# Designing a nanobody against a sensor of ECF-type sigma factor

A tryptophan offers a binder two things at once: a broad ring to rest against and an NH that can donate a hydrogen bond. One sits among the helices of our target, a Sphingobacteriaceae protein described as a sensor of ECF-type sigma factor.

Target sequence: MKKWIFSTLLYLSVFVTVPAAAQHENKHIDAVKIEFLTKKLDLSPEEAQKFWPVYHNYQREMISIFKERRRARQLQKEANTPPDELKFETRILETKKRYRKEFQDVLPAQKADLVFPAEREFREWLINQLRERRQHP

Starting nanobody, a VHH of 118 residues: QVQLVESGGGLVQPGGSLRLSCVASGFTSSLYVMNWFRQAPGKEREFVAGVLGSVDITYYADSVKGRFTVSRDDAKNTVYLQMNSLKPEDTGVYYCKRSDPLTKLNLWGQGTQVTVSS

Modelled complex:
């Protein structure tokens, strides 16, 4: 429960200069994402039961990488040195490749292959909603 | 076929209240965002308030926070904007907009005029 709250906050920090409008808790955005993915992938109750534990493990690993990258960027900014971005890009790609196979183990291949495209679609929709709410100074 | 219809605008004195309605018909998804925007003469359209329909999360522009409230009635497929303590600067055409991520629909209502003047 608490780890997922940190998950949601990490995703929002990537996408959001929050306007001075209402601030909303990141756990609610995660709930919307879950509903979106369930419907977009057309998950049956049996498929959902197998998929979500794997997806949450994937999220946990990705959040760990993003946290480490944020800390490294901050330290390198303070030291006025270039960040080591390639290290983190490599780890992100390797993690996604591993989880693609794990999704294929628990979903039909057609649905498993849609997990990352569906995530991207949700992220783009969310960014657009936040952009539309942005007030001009 | 899909429709958004606003109503409830009018002329009111400063300090007064109005309740706007946005009725949605023909939509098949419960996953949506419904936002209220307004546009004063000679100004750009600006965000006022909104709600995520599936989880009832609301958010507000700073200029209306504490005075305006978004609510919804799913049985009537309606989103409301309760506007209290109205000021002349709240004058404008108010639009509702619905965005459904699963169907990719993005629709605007026709607008309803709100005028706050003494």
């Amino acid at each position: 429960m608490k780890k997922w709250i940190f998950s949601t906050l990490l995703y929002l920090s990537v996408f959001v200069t929050v306007p001075a409008a209402a601030q909303h808790e990141n756990k609610h955005i995660d709930a919307v994402k879950i509903e979106f993915l369930t419907k977009k992938l057309d998950l049956s109750p049996e498929e959902a039961q197998k998929f979500w534990p794997v997806y949450h493990n994937y999220q946990r690993e990705m959040i760990s990488i993003f946290k480490e990258r944020r800390r490294a960027r901050q330290l390198q900014k303070e030291a006025n040195t270039p960040p080591d971005e390639l290290k983190f890009e490599t780890r992100i790609l390797e993690t996604k490749k591993r989880y693609r196979k794990e999704f294929q183990d628990v979903l039909p291949a057609q649905k498993a292959d849609l997990v990352f495209p569906a995530e991207r679609e949700f992220r783009e929709w969310l960014i657009n909603q936040l952009r539309e709410r942005r007030q001009h100074p | 076929q899909v429709q958004l219809v606003e109503s409830g605008g009018g002329l009111v004195q400063p300090g007064g209240s109005l309740r706007l309605s946005c009725v949605a018909s023909g939509f098949t998804s419960s996953l949506y965002v419904m936002n209220w925007f307004r546009q004063a003469p000679g100004k750009e359209r600006e965000f006022v308030a909104g709600v995520l329909g599936s989880v009832d999360i609301t958010y507000y522009a700073d200029s209306v926070k504490g005075r305006f409230t978004v609510s919804r009635d799913d049985a009537k497929n309606t989103v409301y904007l309760q506007m209290n303590s109205l000021k002349p600067e709240d004058t404008g055409v108010y639009y509702c907009k619905r965005s459904d991520p699963l169907t990719k629909l993005n629709l605007w209502g026709q607008g309803t005029q709100v005028t706050v003047s003494s």

Numbering runs sequentially along each chain, without an antibody scheme. All structures and binding effects here come from computation rather than experiment.

The tryptophan is the target's W125. Around it the site presents hydrophobic I29, V32, F36 and L126, along with polar or charged residues such as E25, H28, E35, K39, Q129, E132 and R133. The starting nanobody approaches with all three CDR loops and some framework. Every substitution is in the binder, and each design is compared with the parent, the best design up to that point.

## Design 1: Y59L, D100L and L102F

Together, Y59L, D100L and L102F underperform badly in silico. In the parent, CDR2's Y59 lies against the target's R133 and hydrogen-bonds to it. In CDR3, D100 grazes the target's W125, while L102 rests on F36, K39 and K40. The variant has no reliable modelled pose, so its new contacts are unknown and the blame cannot be divided.

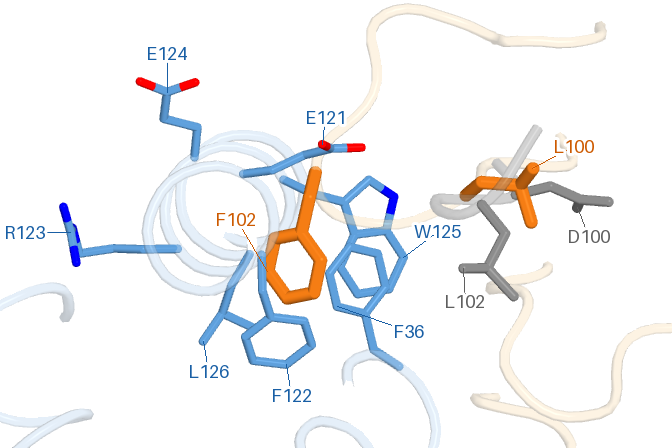
L102F and D100L, laid onto the parent's pose near target F36, E121 and W125, with old side chains gray, new ones orange and target residues blue. These views use one predicted model apiece and draw its polar contacts as dashes; the text goes by what most predictions agree on, which may be fewer bonds.

## Design 2: L52K

L52K is predicted to be strongly deleterious. The parent's L52, in CDR2, makes a hydrophobic contact with the target's V32, whereas the lysine variant cannot be placed with confidence. A plausible reason is the cost of taking a charged amine out of water and setting it beside a nonpolar surface.

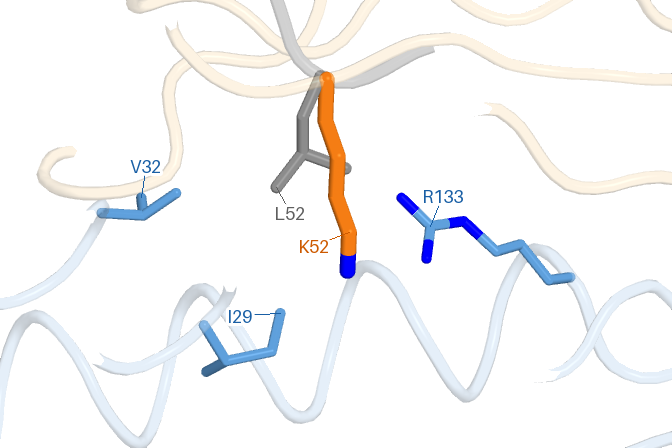
L52K, overlaid on the parent's pose beside target I29, V32 and R133.

## Design 3: L102A

With L102A, the nanobody underperforms by a wide margin in silico. Leucine at this CDR3 position spans the target's F36, K39 and K40, a reasonable fit because lysines have long hydrocarbon stems beneath their charges. Alanine is probably too short to cover that patch, and no dependable pose emerges.

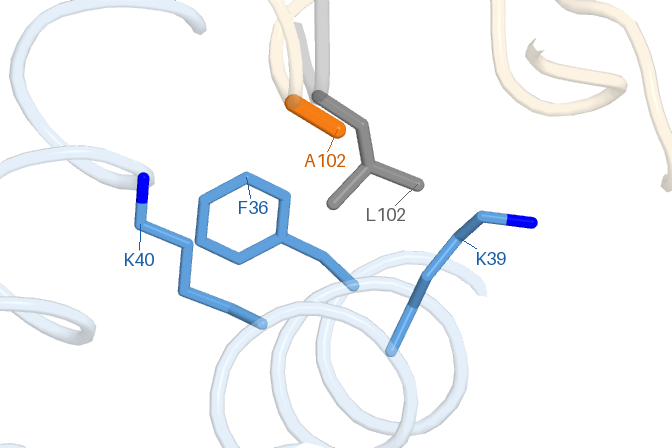
L102A with target F36, K39 and K40.

## Design 4: S30T

S30T outperforms the parent in silico. In CDR1, S30 only brushes the target's E35 and K39, but T30 forms a hydrogen bond to K39. Both side chains carry a hydroxyl, so threonine's extra methyl may help by restricting where that group points. T30 is carried forward.

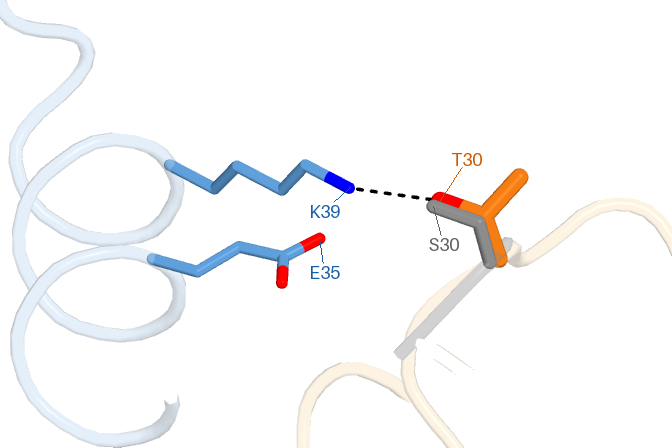
S30T beside target E35 and K39.

## Design 5: S99D

The prediction for S99D is strongly deleterious. The binder's S99, in CDR3, hydrogen-bonds to both W125 and Q129 of the target, and the aspartate variant lacks a convincing pose. A serine hydroxyl can donate and accept, while a carboxylate only accepts. Negative charge near the target's E132 may add to the cost.

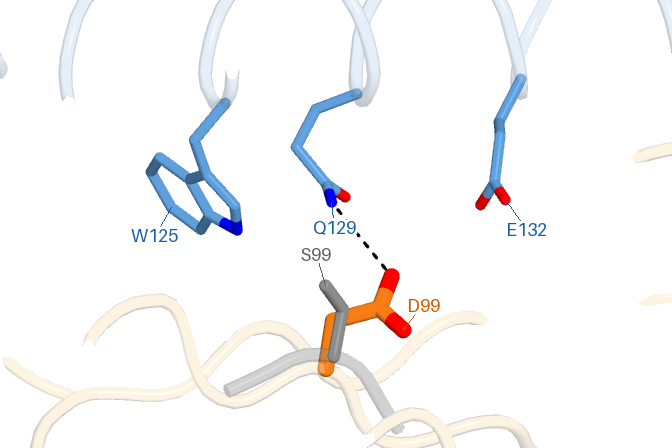
S99D among target W125, Q129 and E132.

## Design 6: L31N, N35Y and P101S

Combining L31N, N35Y and P101S gives a design that underperforms severely in silico. In the parent's CDR1, L31 sits against the target's E35 and F36, and N35 lightly touches Q129 and E132. CDR3's P101 lies against the target's F36 and W125. Two nonpolar side chains become polar while a small one becomes bulky. No trustworthy pose results, and this design alone cannot separate the three effects.

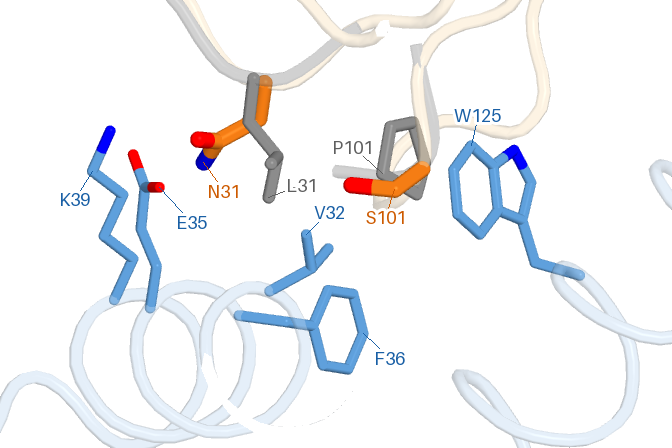
L31N and P101S, placed on the parent's pose near target E35, F36 and W125.

## Design 7: S54T, Y59F and L102F

S54T, Y59F and L102F are jointly predicted to be highly deleterious. In CDR2, T54 keeps serine's hydrogen bond to the target's E35 and adds packing there. F59 retains the target's R133 but loses tyrosine's contact with E25. In CDR3, F102 still meets the target's F36 and K39 but no longer K40. These modest differences do not readily explain so large a drop.

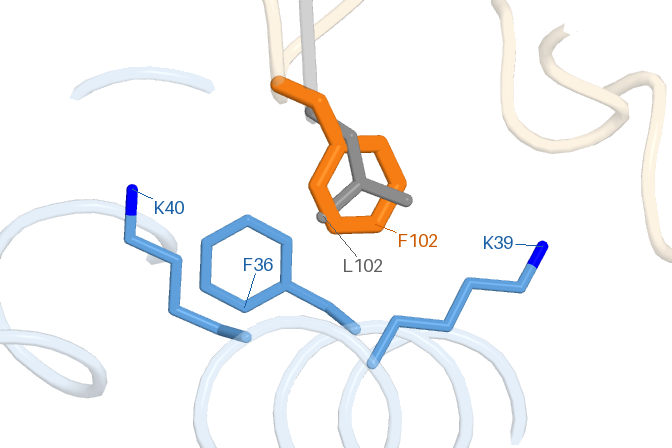
L102F against target F36, K39 and K40.

## Design 8: S99F

In silico, S99F greatly underperforms the parent. Phenylalanine removes the CDR3 hydroxyl that bonds to the target's W125 and Q129, and the complex can no longer be modelled confidently. Taken with S99D, this suggests that the position suits a small, neutral hydrogen-bonding group, even with an aromatic neighbour on the target.

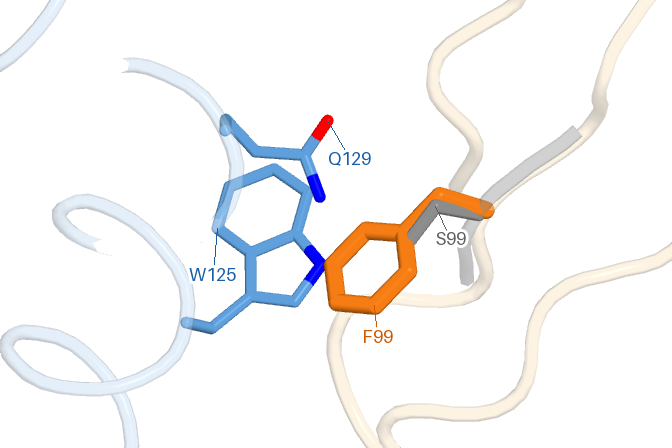
S99F, superimposed on the parent's pose by target W125 and Q129.

## Design 9: L52V, Y59E and L102P

A large deleterious effect is predicted for L52V, Y59E and L102P together. The parent's L52 now only skims the target's V32 and W125, its Y59 contacts E25 and R133, and its L102 covers F36, K39 and K40. Glutamate might pair with that arginine, but could also repel the target's E25, and proline constrains the CDR3 backbone. Without a credible pose, these remain possibilities.

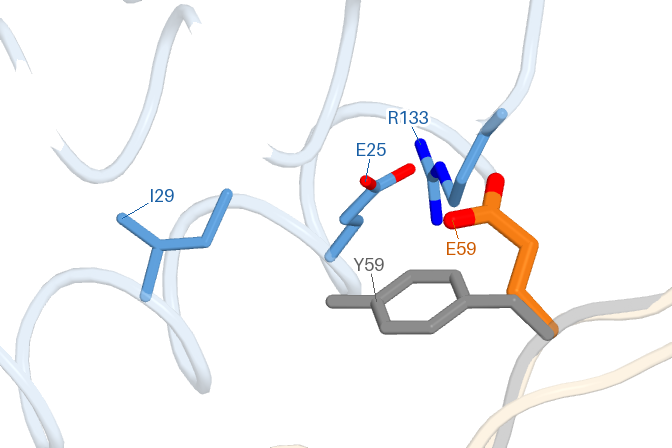
Y59E, laid onto the parent's pose near target E25, I29 and R133.

## Design 10: L31N

On its own, L31N underperforms heavily in silico. The CDR1 leucine packs against the target's E35 and F36, while the asparagine variant finds no well-defined pose. The side chains are similar in size, so polarity is the likely problem. This substitution could suffice to explain design 6, though that does not clear the other two.

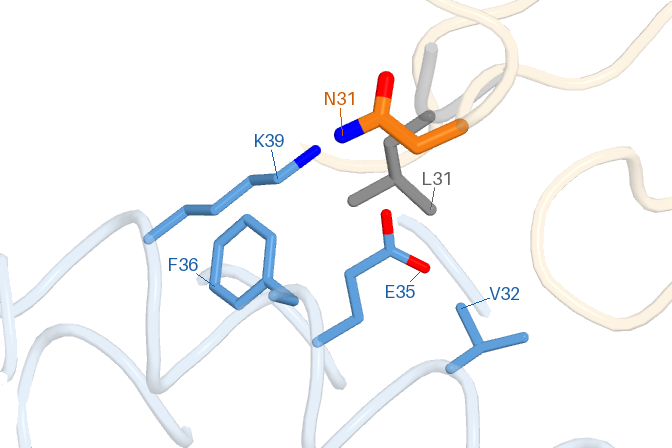
L31N, overlaid on the parent's pose with target V32, E35, F36 and K39.

## Design 11: L31I

L31I is predicted to be beneficial. Isoleucine touches the same target residues as leucine, E35 and F36, and the gains appear elsewhere. The binder's T30 adds a hydrogen bond to the target's E35, its L52 settles against W125, and its V55 meets H28. Branching closer to the backbone may seat the loops better while preserving hydrophobic character. I31 joins the parent.

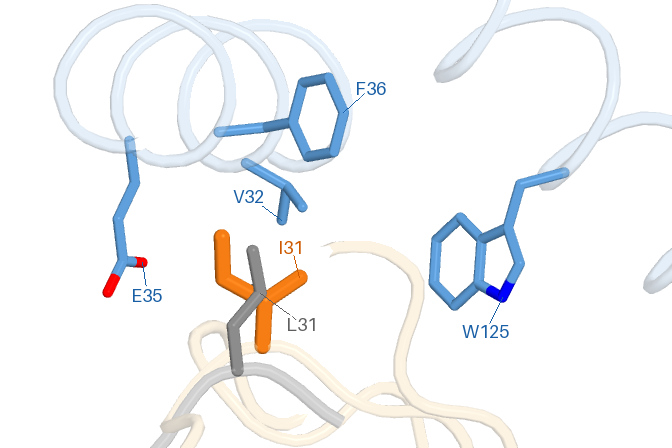
L31I with target V32, E35, F36 and W125.

## Design 12: L52W, D56G and I57Y

Three CDR2 substitutions, L52W, D56G and I57Y, together outperform the parent in silico. Where the binder's L52 touched the target's V32 and W125, W52 reaches I29, W125 and L126 and hydrogen-bonds to E25. The binder's I57 lay against the target's E25, H28 and I29, whereas Y57 lies against H24, E25 and H28 and hydrogen-bonds to the backbone of A21. Neither aspartate nor glycine at binder position 56 makes a lasting contact.

Both new rings combine broad surface with a polar group, which plausibly suits this mixed patch, and glycine may let the loop adjust. The credit belongs to the set, and all three are kept.

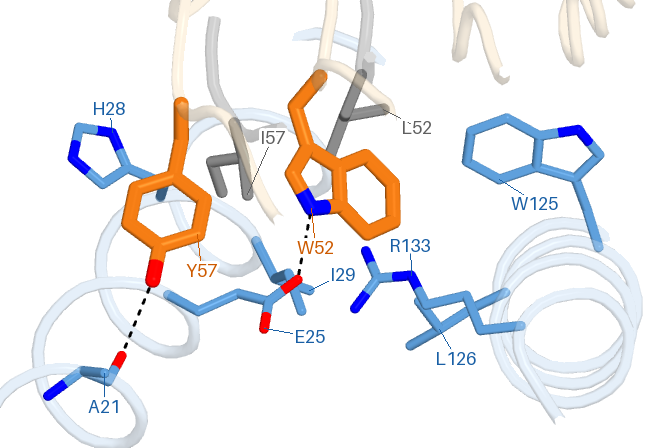
L52W and I57Y among target A21, E25, H28, I29, W125 and L126.

## Design 13: K104H

K104H is predicted to be neutral. CDR3's K104 scarcely reaches the target's E121, while H104 packs against it and forms a hydrogen bond. The binder's F37 and W108 also pick up the target's P137. The extra contacts bring no clear advantage, for reasons they do not reveal, and the parent keeps K104.

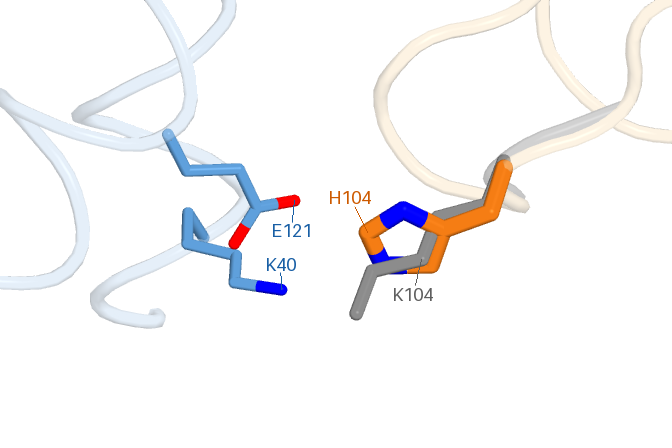
K104H near target K40 and E121.

## Design 14: Y57P

Y57P underperforms sharply in silico. Of the CDR2 tyrosine's target partners, A21, H24, E25 and H28, proline retains only H28. Its neighbours suffer too: the binder's W52 loses the target's E25 and I29, and its V55 loses H28. Proline probably both removes useful surface and distorts the loop.

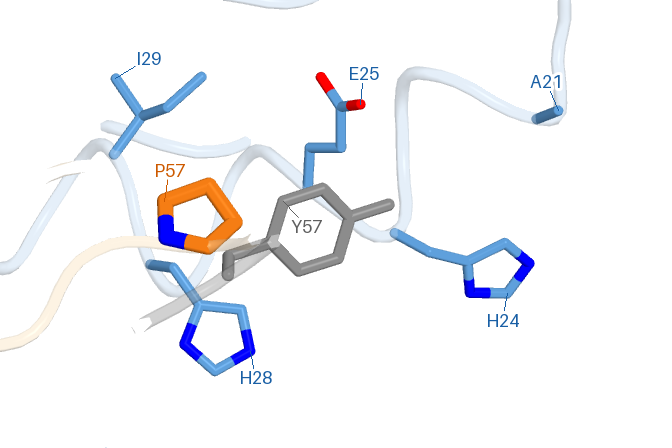
Y57P beside target A21, H24, E25, H28 and I29.

## Design 15: I31L, W52L and L102F

The combination of I31L, W52L and L102F is predicted to be very deleterious. The binder's L31 keeps the target's E35 and F36 and adds V32, and its F102 keeps all three of leucine's partners. The binder's L52 touches H28 and V32, giving up tryptophan's hydrogen bond to E25 and its packing on I29, W125 and L126. The bond from binder T30 to target K39 also disappears. Position 52 shows the biggest change in contacts, but its effect is not isolated.

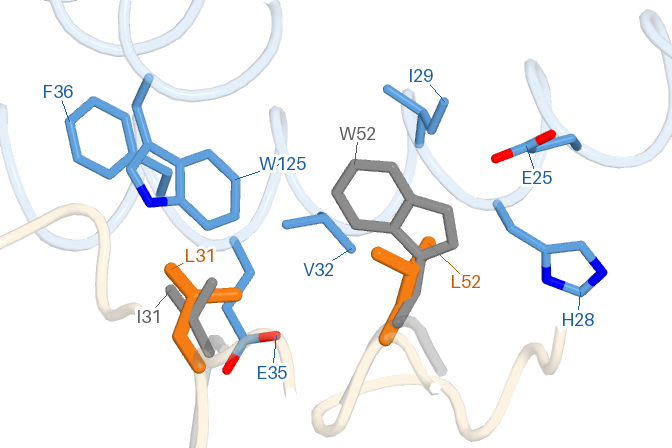
W52L and I31L with target E25, I29, V32, E35, F36 and W125.

## Design 16: V33L, Y59F and S99L

With V33L, Y59F and S99L, the design underperforms in silico. CDR1's L33 adds the target's Q129 to valine's contact with W125, and CDR2's F59 adds E25 to R133. Elsewhere, binder I31 reaches target K39, and binder K104 forms a salt bridge with target E121. However, CDR3's L99 merely rests on Q129, losing both of serine's hydrogen bonds. That loss may outweigh the gains, in line with the other substitutions at 99.

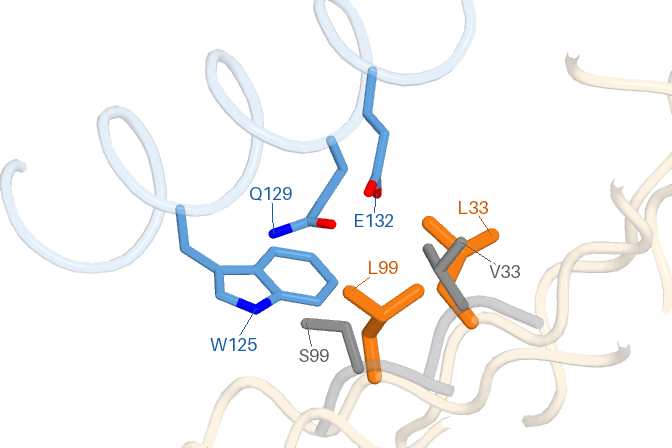
S99L and V33L near target W125, Q129 and E132.

## Design 17: T30S

Reverting CDR1 with T30S is predicted to be essentially neutral. Threonine hydrogen-bonds to the target's E35 and K39, while serine only grazes K39. The contacts do not explain why this costs so little. Perhaps the advantage seen in design 4 matters less after the later substitutions. The parent retains T30.

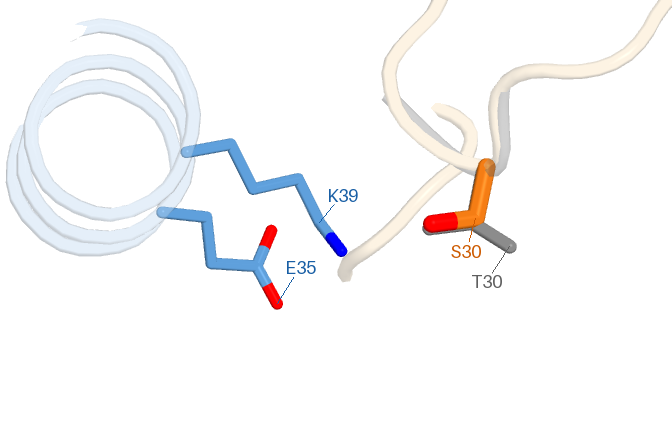
T30S beside target E35 and K39.

## What this target wants from a binder

The best design overall is design 12, carrying S30T, L31I, L52W, D56G and I57Y. It far outperforms the starting nanobody in silico, and its interface is modelled with confidence.

Final sequence: QVQLVESGGGLVQPGGSLRLSCVASGFTSTIYVMNWFRQAPGKEREFVAGVWGSVGYTYYADSVKGRFTVSRDDAKNTVYLQMNSLKPEDTGVYYCKRSDPLTKLNLWGQGTQVTVSS

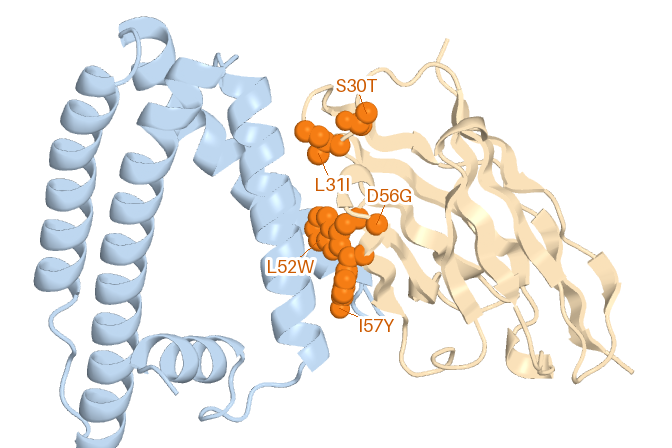
The whole final complex, with the target pale blue, the binder pale orange and side chains that differ from the start as orange spheres.

Around the target's F36, the predictions favor aliphatic side chains: isoleucine at binder position 31 and leucine at 102. Asparagine at 31 and alanine at 102 are disfavored. Every design with F102 also fares poorly, although it is never tested alone.

At the target's W125 and Q129, the predictions favor a small hydroxyl, the binder's S99, over charge or bulk. The binder's V33 and P101 supply packing around that tryptophan.

In CDR2, the favored set is W52, G56 and Y57, whose two aromatic rings provide both packing and hydrogen bonds across the target's A21 to I29 stretch and over to W125 and L126. Lysine at 52 and proline at 57 are choices to avoid.

The modelled interface also pairs binder S54 with target E35, binder K97 with target E132, and binder F47 and Y59 with target R133, though no design isolates their contributions. Positions 30 and 104 appear more tolerant in the final background, accepting serine and histidine respectively. Overall, the predictions favor hydrophobic cover around F36, preserved hydrogen bonds at W125 and Q129, and aromatic side chains with polar groups beside E25.